The target is a DUF4304 domain-containing protein from Bacillaceae.

Target sequence: MLLKGVFMDIKEFKKFVDEVLLANGMKKRRSNYYFDNEDIISVLGLQKTSYTNGYYLNLSYVIKDLNTKEISNYTNGNIRLSFKFKYNRKLTDLIEIHNVEKELLIEQFDKNINKYILSIKSISDLQKLLKKEPELLFHTTLETKKFLDID

Starting binder sequence: VKLDVIIEKDKKGNSAVARIYVPEKGLRYEIKVKKKFNPEGGKYSQIDIYLEGNLLKWHSVDTDDKAEDVLKAAIEEVRAMV

Backbone model:
């Protein structure tokens, strides 16, 4: 409760995101953050809304054996998702900065990073994730489904 | 190869969708284009291509062009696939 009632402006939010992701072992390149592991590169980036101070945290998994070309940002890859945030008993992928306390963002970023980045290093980890969360298959390419021996 | 194309677009040029039927093969493609912004406020277009309701590929293009103009180029990408 030490951060209750604390809200960030845009500059503070971007600094918060940068600090949290780097502290978790991601490396920044331009506007994207990379977690490079044995089989999988996780690429996370911010997407701004056109009309508010709202942001999405978009994640893409890149399977090294399927990709010979350099991945430039989160809009490329084999499987995509957005971080989900739970506040006011509502699950959303949109962070409207003026509506979300910093304390809650710390907690929610930690949960998403552990679940979708730090725990996903190998093909096996990815297969387990897709089995547990089959809705992600709608955001998985046909080539990737074939490679992972799914469906 | 002949494509039967139906286009739906946003009035402000922020999104566009093409639904494509290929009579010779009986295949249906869908292309979705959305304008998005990086954290610095720069514009790019995300392009999603579906075949028979399955995501086939996606990519992005750094451009200020309207979504419908990006979509026109993506339709030619599908034409090359068929």
């Amino acid at each position: 409760m030490l951060l209750k009632g604390v809200f960030m402006d845009i500059k503070e939010f971007k600094k918060f995101v940068d600090e949290v992701l780097l502290a978790n072992g991601m490396k920044k390149r331009r506007s994207n953050y990379y977690f490079d592991n044995e089989d999988i590169i996780s690429v996370l980036g911010l997407q701004k809304t056109s009309y508010t101070n709202g942001y999405y945290l978009n994640l893409s998994y890149v399977i090294k054996d399927l990709n010979t070309k350099e991945i430039s940002n989160y809009t490329n890859g084999n499987i995509r998702l957005s971080f989900k945030f739970k506040y006011n008993r509502k699950l959303t992928d949109l962070i409207e900065i003026h509506n979300v306390e910093k304390e809650l963002l710390i907690e929610q970023f930690d949960k998403n990073i552990n679940k979708y980045i730090l725990s996903i290093k190998s093909i096996s980890d990815l297969q387990k994730l897709l089995k547990k969360e089959p809705e992600l298959l709608f955001h998985t390419t046909l080539e990737t489904k074939k490679f992972l021996d799914i469906d | 190869v002949k494509l039967d194309v139906i286009i739906e677009k946003d009035k402000k040029g922020n999104s566009a969708v093409a639904r494509i039927y290929v009579p010779e093969k009986g295949l249906r493609y869908e292309i979705k284009v959305k304008k998005k912004f990086n954290p610095e406020g720069g514009k790019y277009s995300q392009i999603d291509i579906y075949l028979e309701g399955n995501l086939l590929k996606w990519h992005s293009v750094d451009t200020d062009d309207k979504a419908e103009d990006v979509l026109k180029a993506a339709i030619e990408e599908v034409r090359a696939m068929v």

Every structure described here, and every gain, loss or tie in binding, is a computational estimate rather than a measurement.

## Position 40

The first variant replaces E with D at binder position 40, a loop residue that only grazes target K14. Our model estimates that the replacement leaves binding about the same, so the starting design remains the incumbent. D40 is just as marginal a neighbor of K14. It keeps the negative charge, and shortening a side chain that contributes so little probably costs little.

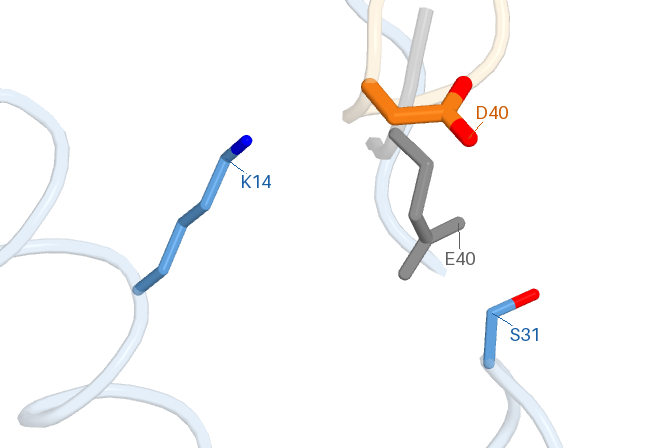
E to D at position 40 near target K14 and S31, with the old side chain gray, the new one orange and target residues blue. The close-ups each come from a single predicted structure, whose polar contacts are dashed; some don't hold up in repeat predictions, and the text doesn't count them.

## Positions 54, 55 and 60

This variant changes the binder's fifth strand: N to M at position 54, L to K at 55 and S to L at 60. N54 rests on target L142. L55 packs against target H139 and T141 and shares a backbone hydrogen bond with L142, while binder S60 touches and hydrogen-bonds to target T75.

Against the incumbent, its predicted binding is judged far worse, and the model cannot place it reliably on the target. A charge at the packed position 55 is one possible cause, but the replacements cannot be separated here.

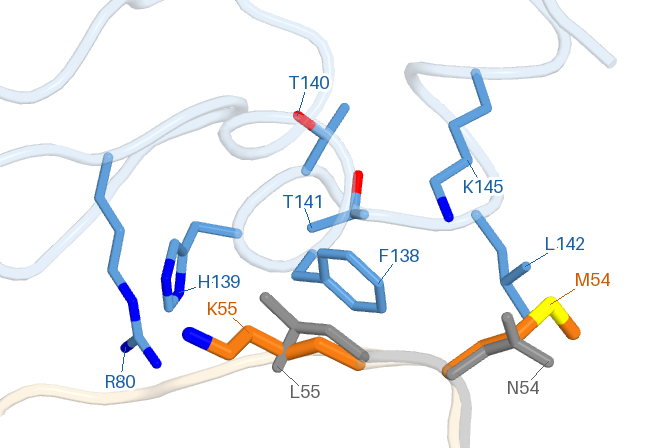
L to K at position 55 and N to M at 54, overlaid on the earlier pose near target H139, T141 and L142.

## Position 55

Here the only replacement is L to I at position 55, the binder residue lying against target H139 and T141. By the model's reckoning, the variant binds about as well as the incumbent, which stays.

I55 keeps the packing on T141 and the backbone bond to L142 but loses H139. Binder W58 picks up H139, leaves target T75 and moves its hydrogen bond from the T75 backbone to that of G77. The site appears to accommodate a similarly sized hydrophobic residue with some local adjustment.

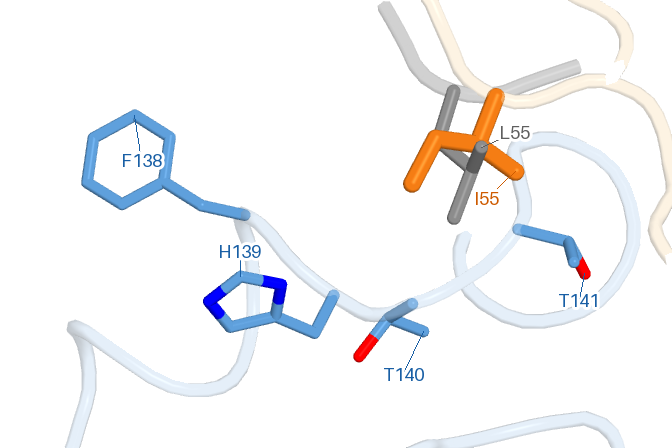
L to I at position 55 beside target F138, H139, T140 and T141.

## Positions 36, 37 and 50

The replacements are K to P at position 36, F to Y at 37 and Y to A at 50. In the binder's third strand, K36 leans on target Q47, and F37 packs on target K48 and S50 while pairing with the K48 backbone. Binder Y50 only brushes target R80.

The model says the combination greatly weakens the interface, leaving no dependable pose. Proline lacks a backbone NH and could distort the strand beside the K48 pairing, though either other replacement may contribute.

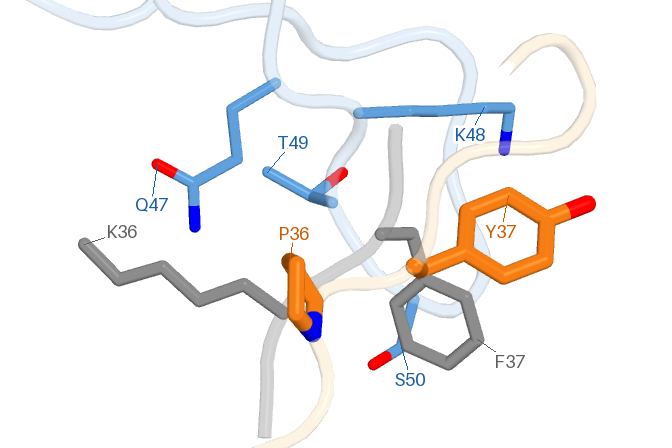
F to Y at position 37 and K to P at 36, with target Q47, K48, T49 and S50.

## Position 46

This variant replaces Q with Y at position 46, in the binder's fourth strand, where the glutamine makes only glancing contact with target T75 and R80. Our model estimates that binding falls sharply, and it finds no convincing arrangement of the complex. The sparse original contacts do not explain this, although a rigid ring might not fit where a flexible amide does.

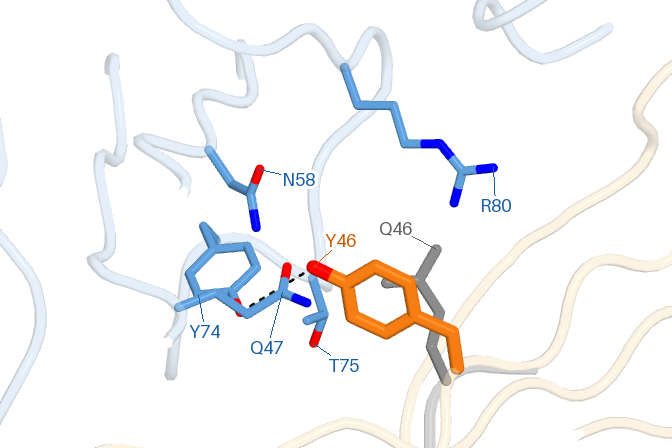
Q to Y at position 46 near target Q47, Y74, T75 and R80.

## Position 55 on its own again

The replacement is L to K at position 55, now alone, where the binder's leucine covers target H139 and T141. Compared with the incumbent, predicted binding is judged far worse, with no trustworthy pose.

Lysine is therefore enough to produce the kind of loss seen in the earlier triple replacement. Since isoleucine is tolerated, the likely problem is partly burying a charge where a hydrophobic side chain packs.

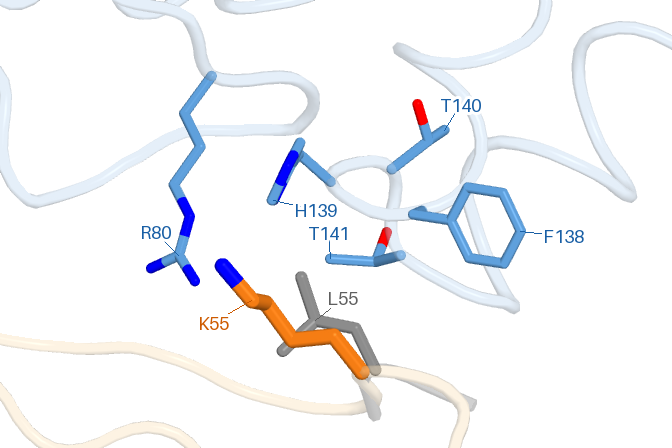
L to K at position 55, overlaid on the earlier pose near target R80, H139 and T141.

## Position 40 revisited

This variant replaces E with Y at position 40, the binder loop residue on the fringe of target K14. By the model's reckoning, it is a much weaker binder than the incumbent, and its placement is uncertain. Aspartate is tolerated here, so lost negative charge or added bulk may matter, but such a faint contact does not account for the size of the drop.

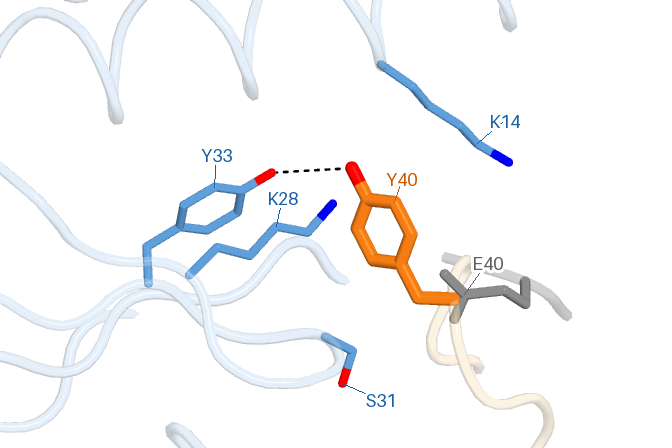
E to Y at position 40 near target K14, K28, S31 and Y33.

## Positions 39, 46 and 60

The replacements are P to I at position 39, Q to F at 46 and S to I at 60. Binder P39 sits in a loop, packing on target L46 and hydrogen-bonding through its backbone to target K14. Binder Q46 skims target T75 and R80, and binder S60 hydrogen-bonds to T75.

The model says the interface is severely weakened and offers no reliable pose. Phenylalanine at 46 resembles the tyrosine that is damaging alone, making it a suspect, but nothing isolates it.

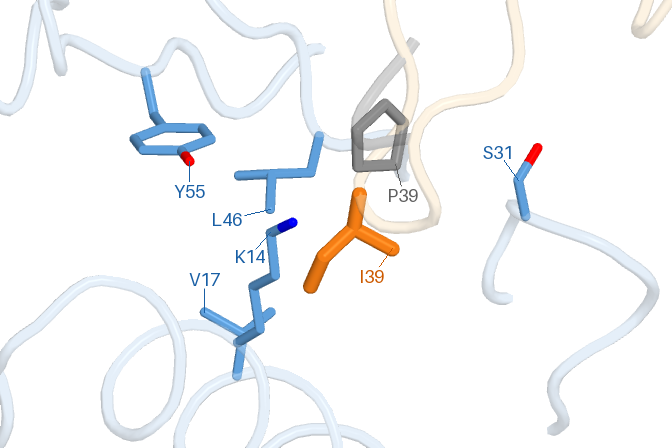
P to I at position 39 near target K14, S31, L46 and Y55.

## Position 36

This variant replaces K with G at position 36, where the binder's lysine lies against target Q47. Our model estimates that binding is greatly diminished and cannot settle on a bound structure. Glycine removes the side-chain packing and makes the backbone more flexible, which may loosen the neighboring pairing of binder F37 with target K48.

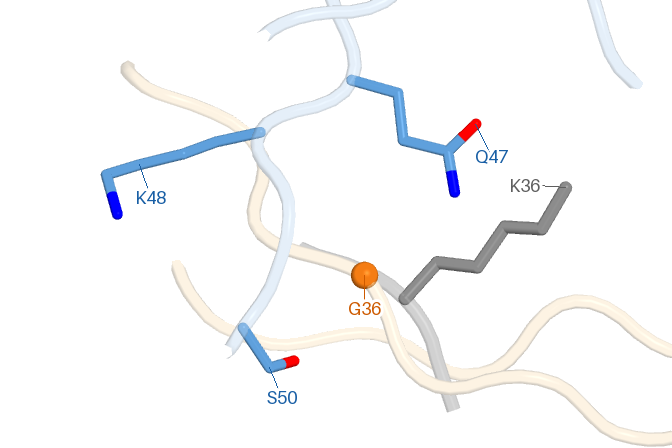
K to G at position 36 beside target Q47, K48 and S50.

## Positions 39, 55 and 60

The replacements are P to Q at position 39, L to Q at 55 and S to H at 60. The original residues contact target K14 and L46, the stretch from H139 to L142, and T75, respectively.

Set against the incumbent, the variant's predicted binding is far worse, and no credible pose emerges. A polar residue at 55 would fit the lysine result, though the other replacements could also be responsible.

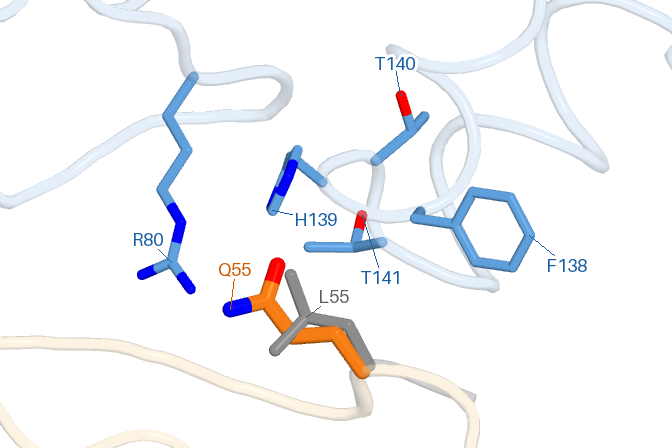
L to Q at position 55, overlaid on the earlier pose near target H139, T140 and T141.

## Position 44

This variant replaces Y with R at position 44, in the binder's fourth strand. The tyrosine hydrogen-bonds to target Y74 and packs on T75. By the model's reckoning, the variant binds far more weakly than the incumbent and has no well-defined position on the target. Arginine can donate hydrogen bonds, but a flexible, charged chain is probably a poor substitute for a ring against this target loop.

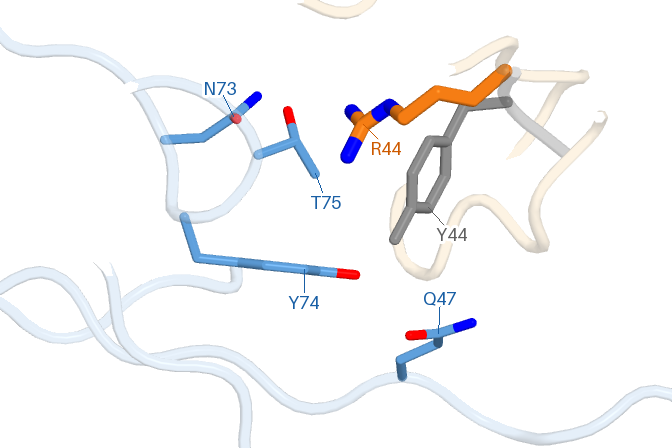
Y to R at position 44 near target Q47, N73, Y74 and T75.

## Position 60

The replacement is S to N at binder position 60, where serine both touches and hydrogen-bonds to target T75. The model says this strengthens the interface, and the variant becomes the incumbent.

N60 still packs on T75 but makes no hydrogen bond to it, and binder W58 no longer bonds to the T75 backbone. The serine's bond appears dispensable, although the contacts do not explain the gain.

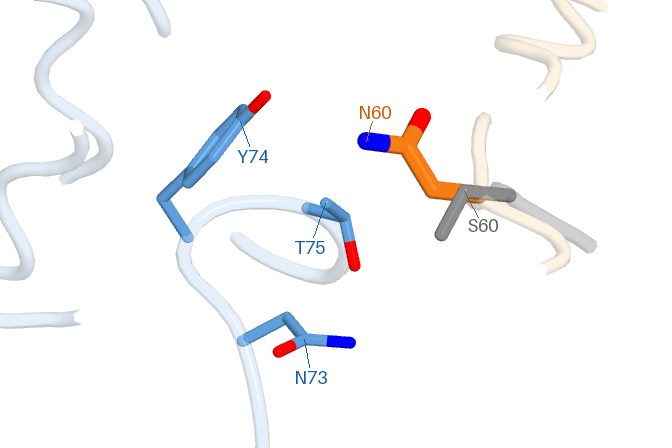
S to N at position 60 beside target N73, Y74 and T75.

## Positions 36, 38 and 58

With N60 carried forward, the replacements are K to Q at position 36, N to D at 38 and W to F at 58. Binder K36 packs on target Q47, and N38 grazes target L46 and K48. W58, in the fifth strand, spreads over target T75, G77 through R80, and T141.

Our model estimates a large loss of binding, with no secure pose. The variant makes the third strand more negative and shrinks a central ring at once, so the cause is unresolved.

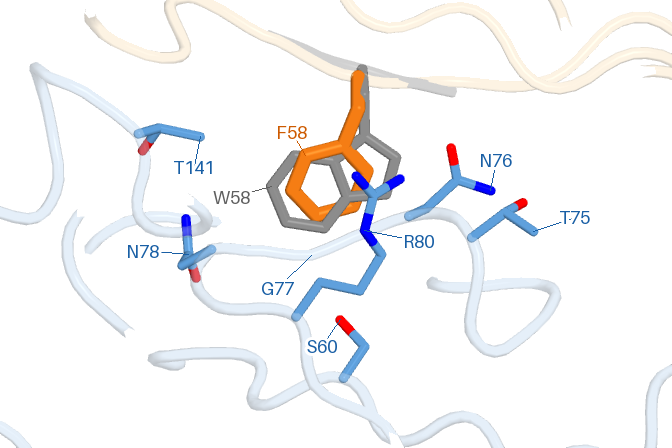
W to F at position 58 among target T75, G77, N78, R80 and T141.

## Positions 39, 58 and 71

The replacements are P to A at position 39, W to F at 58 and L to A at 71. P39 contacts target K14 and L46, and W58 covers the patch around target G77 through R80. L71, in the binder's helix, has no persistent target contact.

Compared with the incumbent, predicted binding is judged better, and all three replacements carry forward.

A39 retains the proline's contacts and adds a backbone hydrogen bond with target L46, plausibly because alanine has the NH that proline lacks. F58 keeps most of the tryptophan's footprint, trading target T75 for target S60. Binder N38 gains a hydrogen bond to target S31, binder L56 reaches target L142, and binder F37 loses its packing on target K48. No single replacement can take the credit, but F58 is evidently compatible with this interface, which shifts suspicion for the previous loss toward positions 36 and 38.

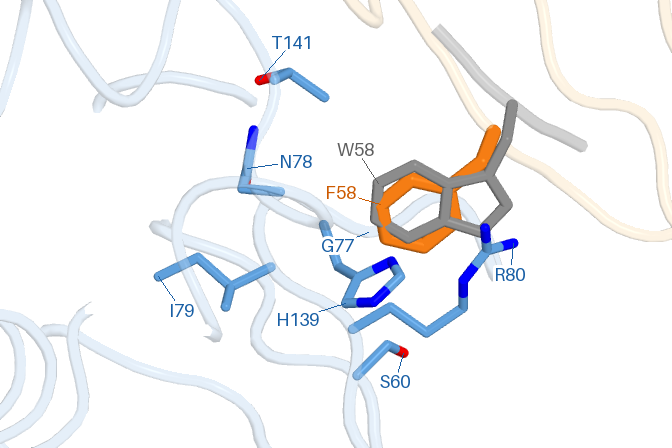
W to F at position 58 among target S60, G77, N78, I79, R80 and T141.

## Position 60 revisited

This variant replaces N with A at position 60, where the incumbent's asparagine now hardly reaches target T75. By the model's reckoning, it is a far stronger binder, and it becomes the incumbent.

A60 packs on T75. Binder Y44 recovers its hydrogen bond to target Y74 and its packing on T75, and F37 again lies on target K48. The bond from N38 to target S31 and the contact of F58 with target S60 disappear. A methyl group may let the sheet sit snugly against T75 without a polar group to satisfy.

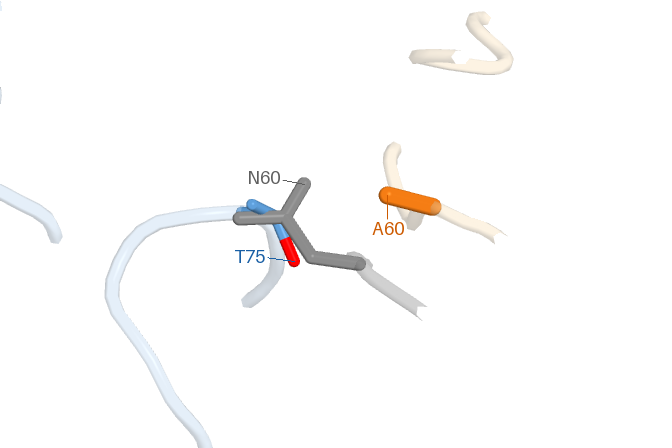
N to A at position 60 beside target T75.

## Positions 36, 37 and 44

The replacements are K to E at position 36, F to M at 37 and Y to L at 44. K36 rests on target Q47, and F37 packs on target K48 and S50 while pairing with the K48 backbone. Y44 packs on target Y74 and T75 and hydrogen-bonds to Y74.

The model says the variant weakens the interface, so the incumbent stays. E36 and M37 preserve their predecessors' contacts, whereas L44 has no lasting contact with the target. Losing the tyrosine is the likeliest cause, in keeping with the arginine result, though the charge reversal or the methionine may contribute.

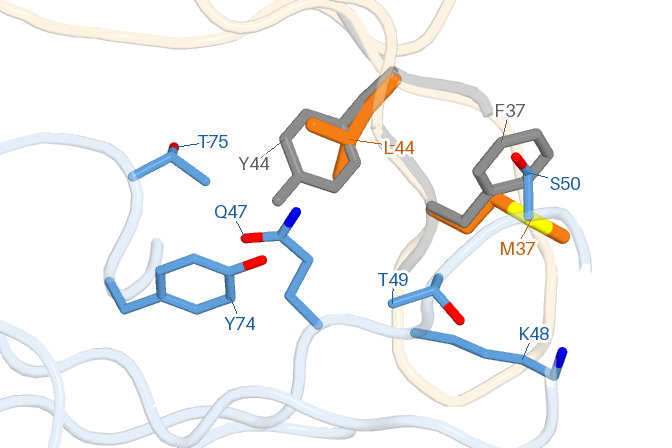
F to M at position 37 and Y to L at 44, with target K48, S50, Y74 and T75.

## Position 58

This variant replaces F with Q at position 58, where the binder's ring covers target T75 through R80 as well as T141. Our model estimates that binding drops steeply, leaving no reliable pose, and the replacement is not kept. Tryptophan and phenylalanine can both occupy this site, so it probably needs a broad nonpolar face that glutamine cannot supply.

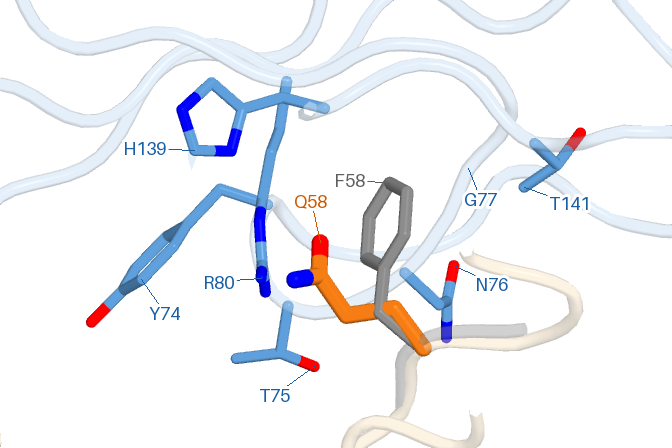
F to Q at position 58, overlaid on the earlier pose near target T75, N76, G77, R80 and T141.

## What this target wants

The best design overall differs from the start by P to A at position 39, W to F at 58, S to A at 60 and L to A at 71. Its predicted binding is far better than the starting design's, and its interface is modelled with confidence.

Final binder sequence: VKLDVIIEKDKKGNSAVARIYVPEKGLRYEIKVKKKFNAEGGKYSQIDIYLEGNLLKFHAVDTDDKAEDVAKAAIEEVRAMV

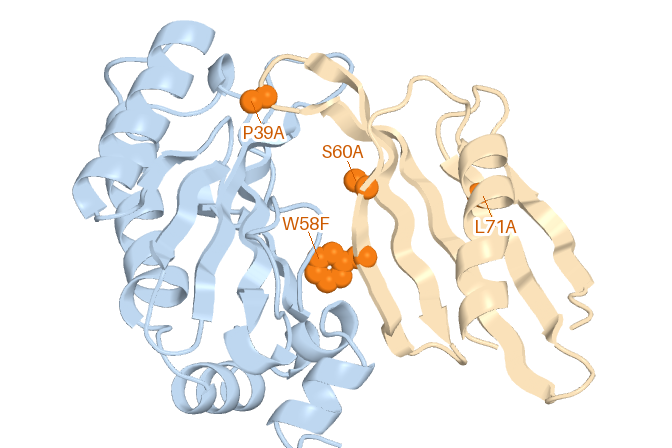
The final complex, with the target pale blue, the binder pale orange and the side chains that differ from the start as orange spheres.

The predictions favor a binder that combines backbone pairing with close side-chain packing. Binder F37 pairs with target K48, A39 with target L46, and L55 with target L142, with N54 and L56 also resting on L142. Position 55 suits leucine or isoleucine, and position 58 an aromatic ring over target T75 through R80 and T141.

Around target Y74 and T75, the predictions favor tyrosine at binder position 44, alanine at 60 and glutamine at 46, which hydrogen-bonds to the T75 backbone in the final design. Binder D48 forms a salt bridge with target R80 in both the starting and final designs, although no variant tests it.

The predictions argue against lysine at 55, glutamine at 58, arginine at 44, glycine at 36, and tyrosine at 40 or 46. Those last two positions hardly touch the target at the start, so a light contact should not be read as free room for a large ring.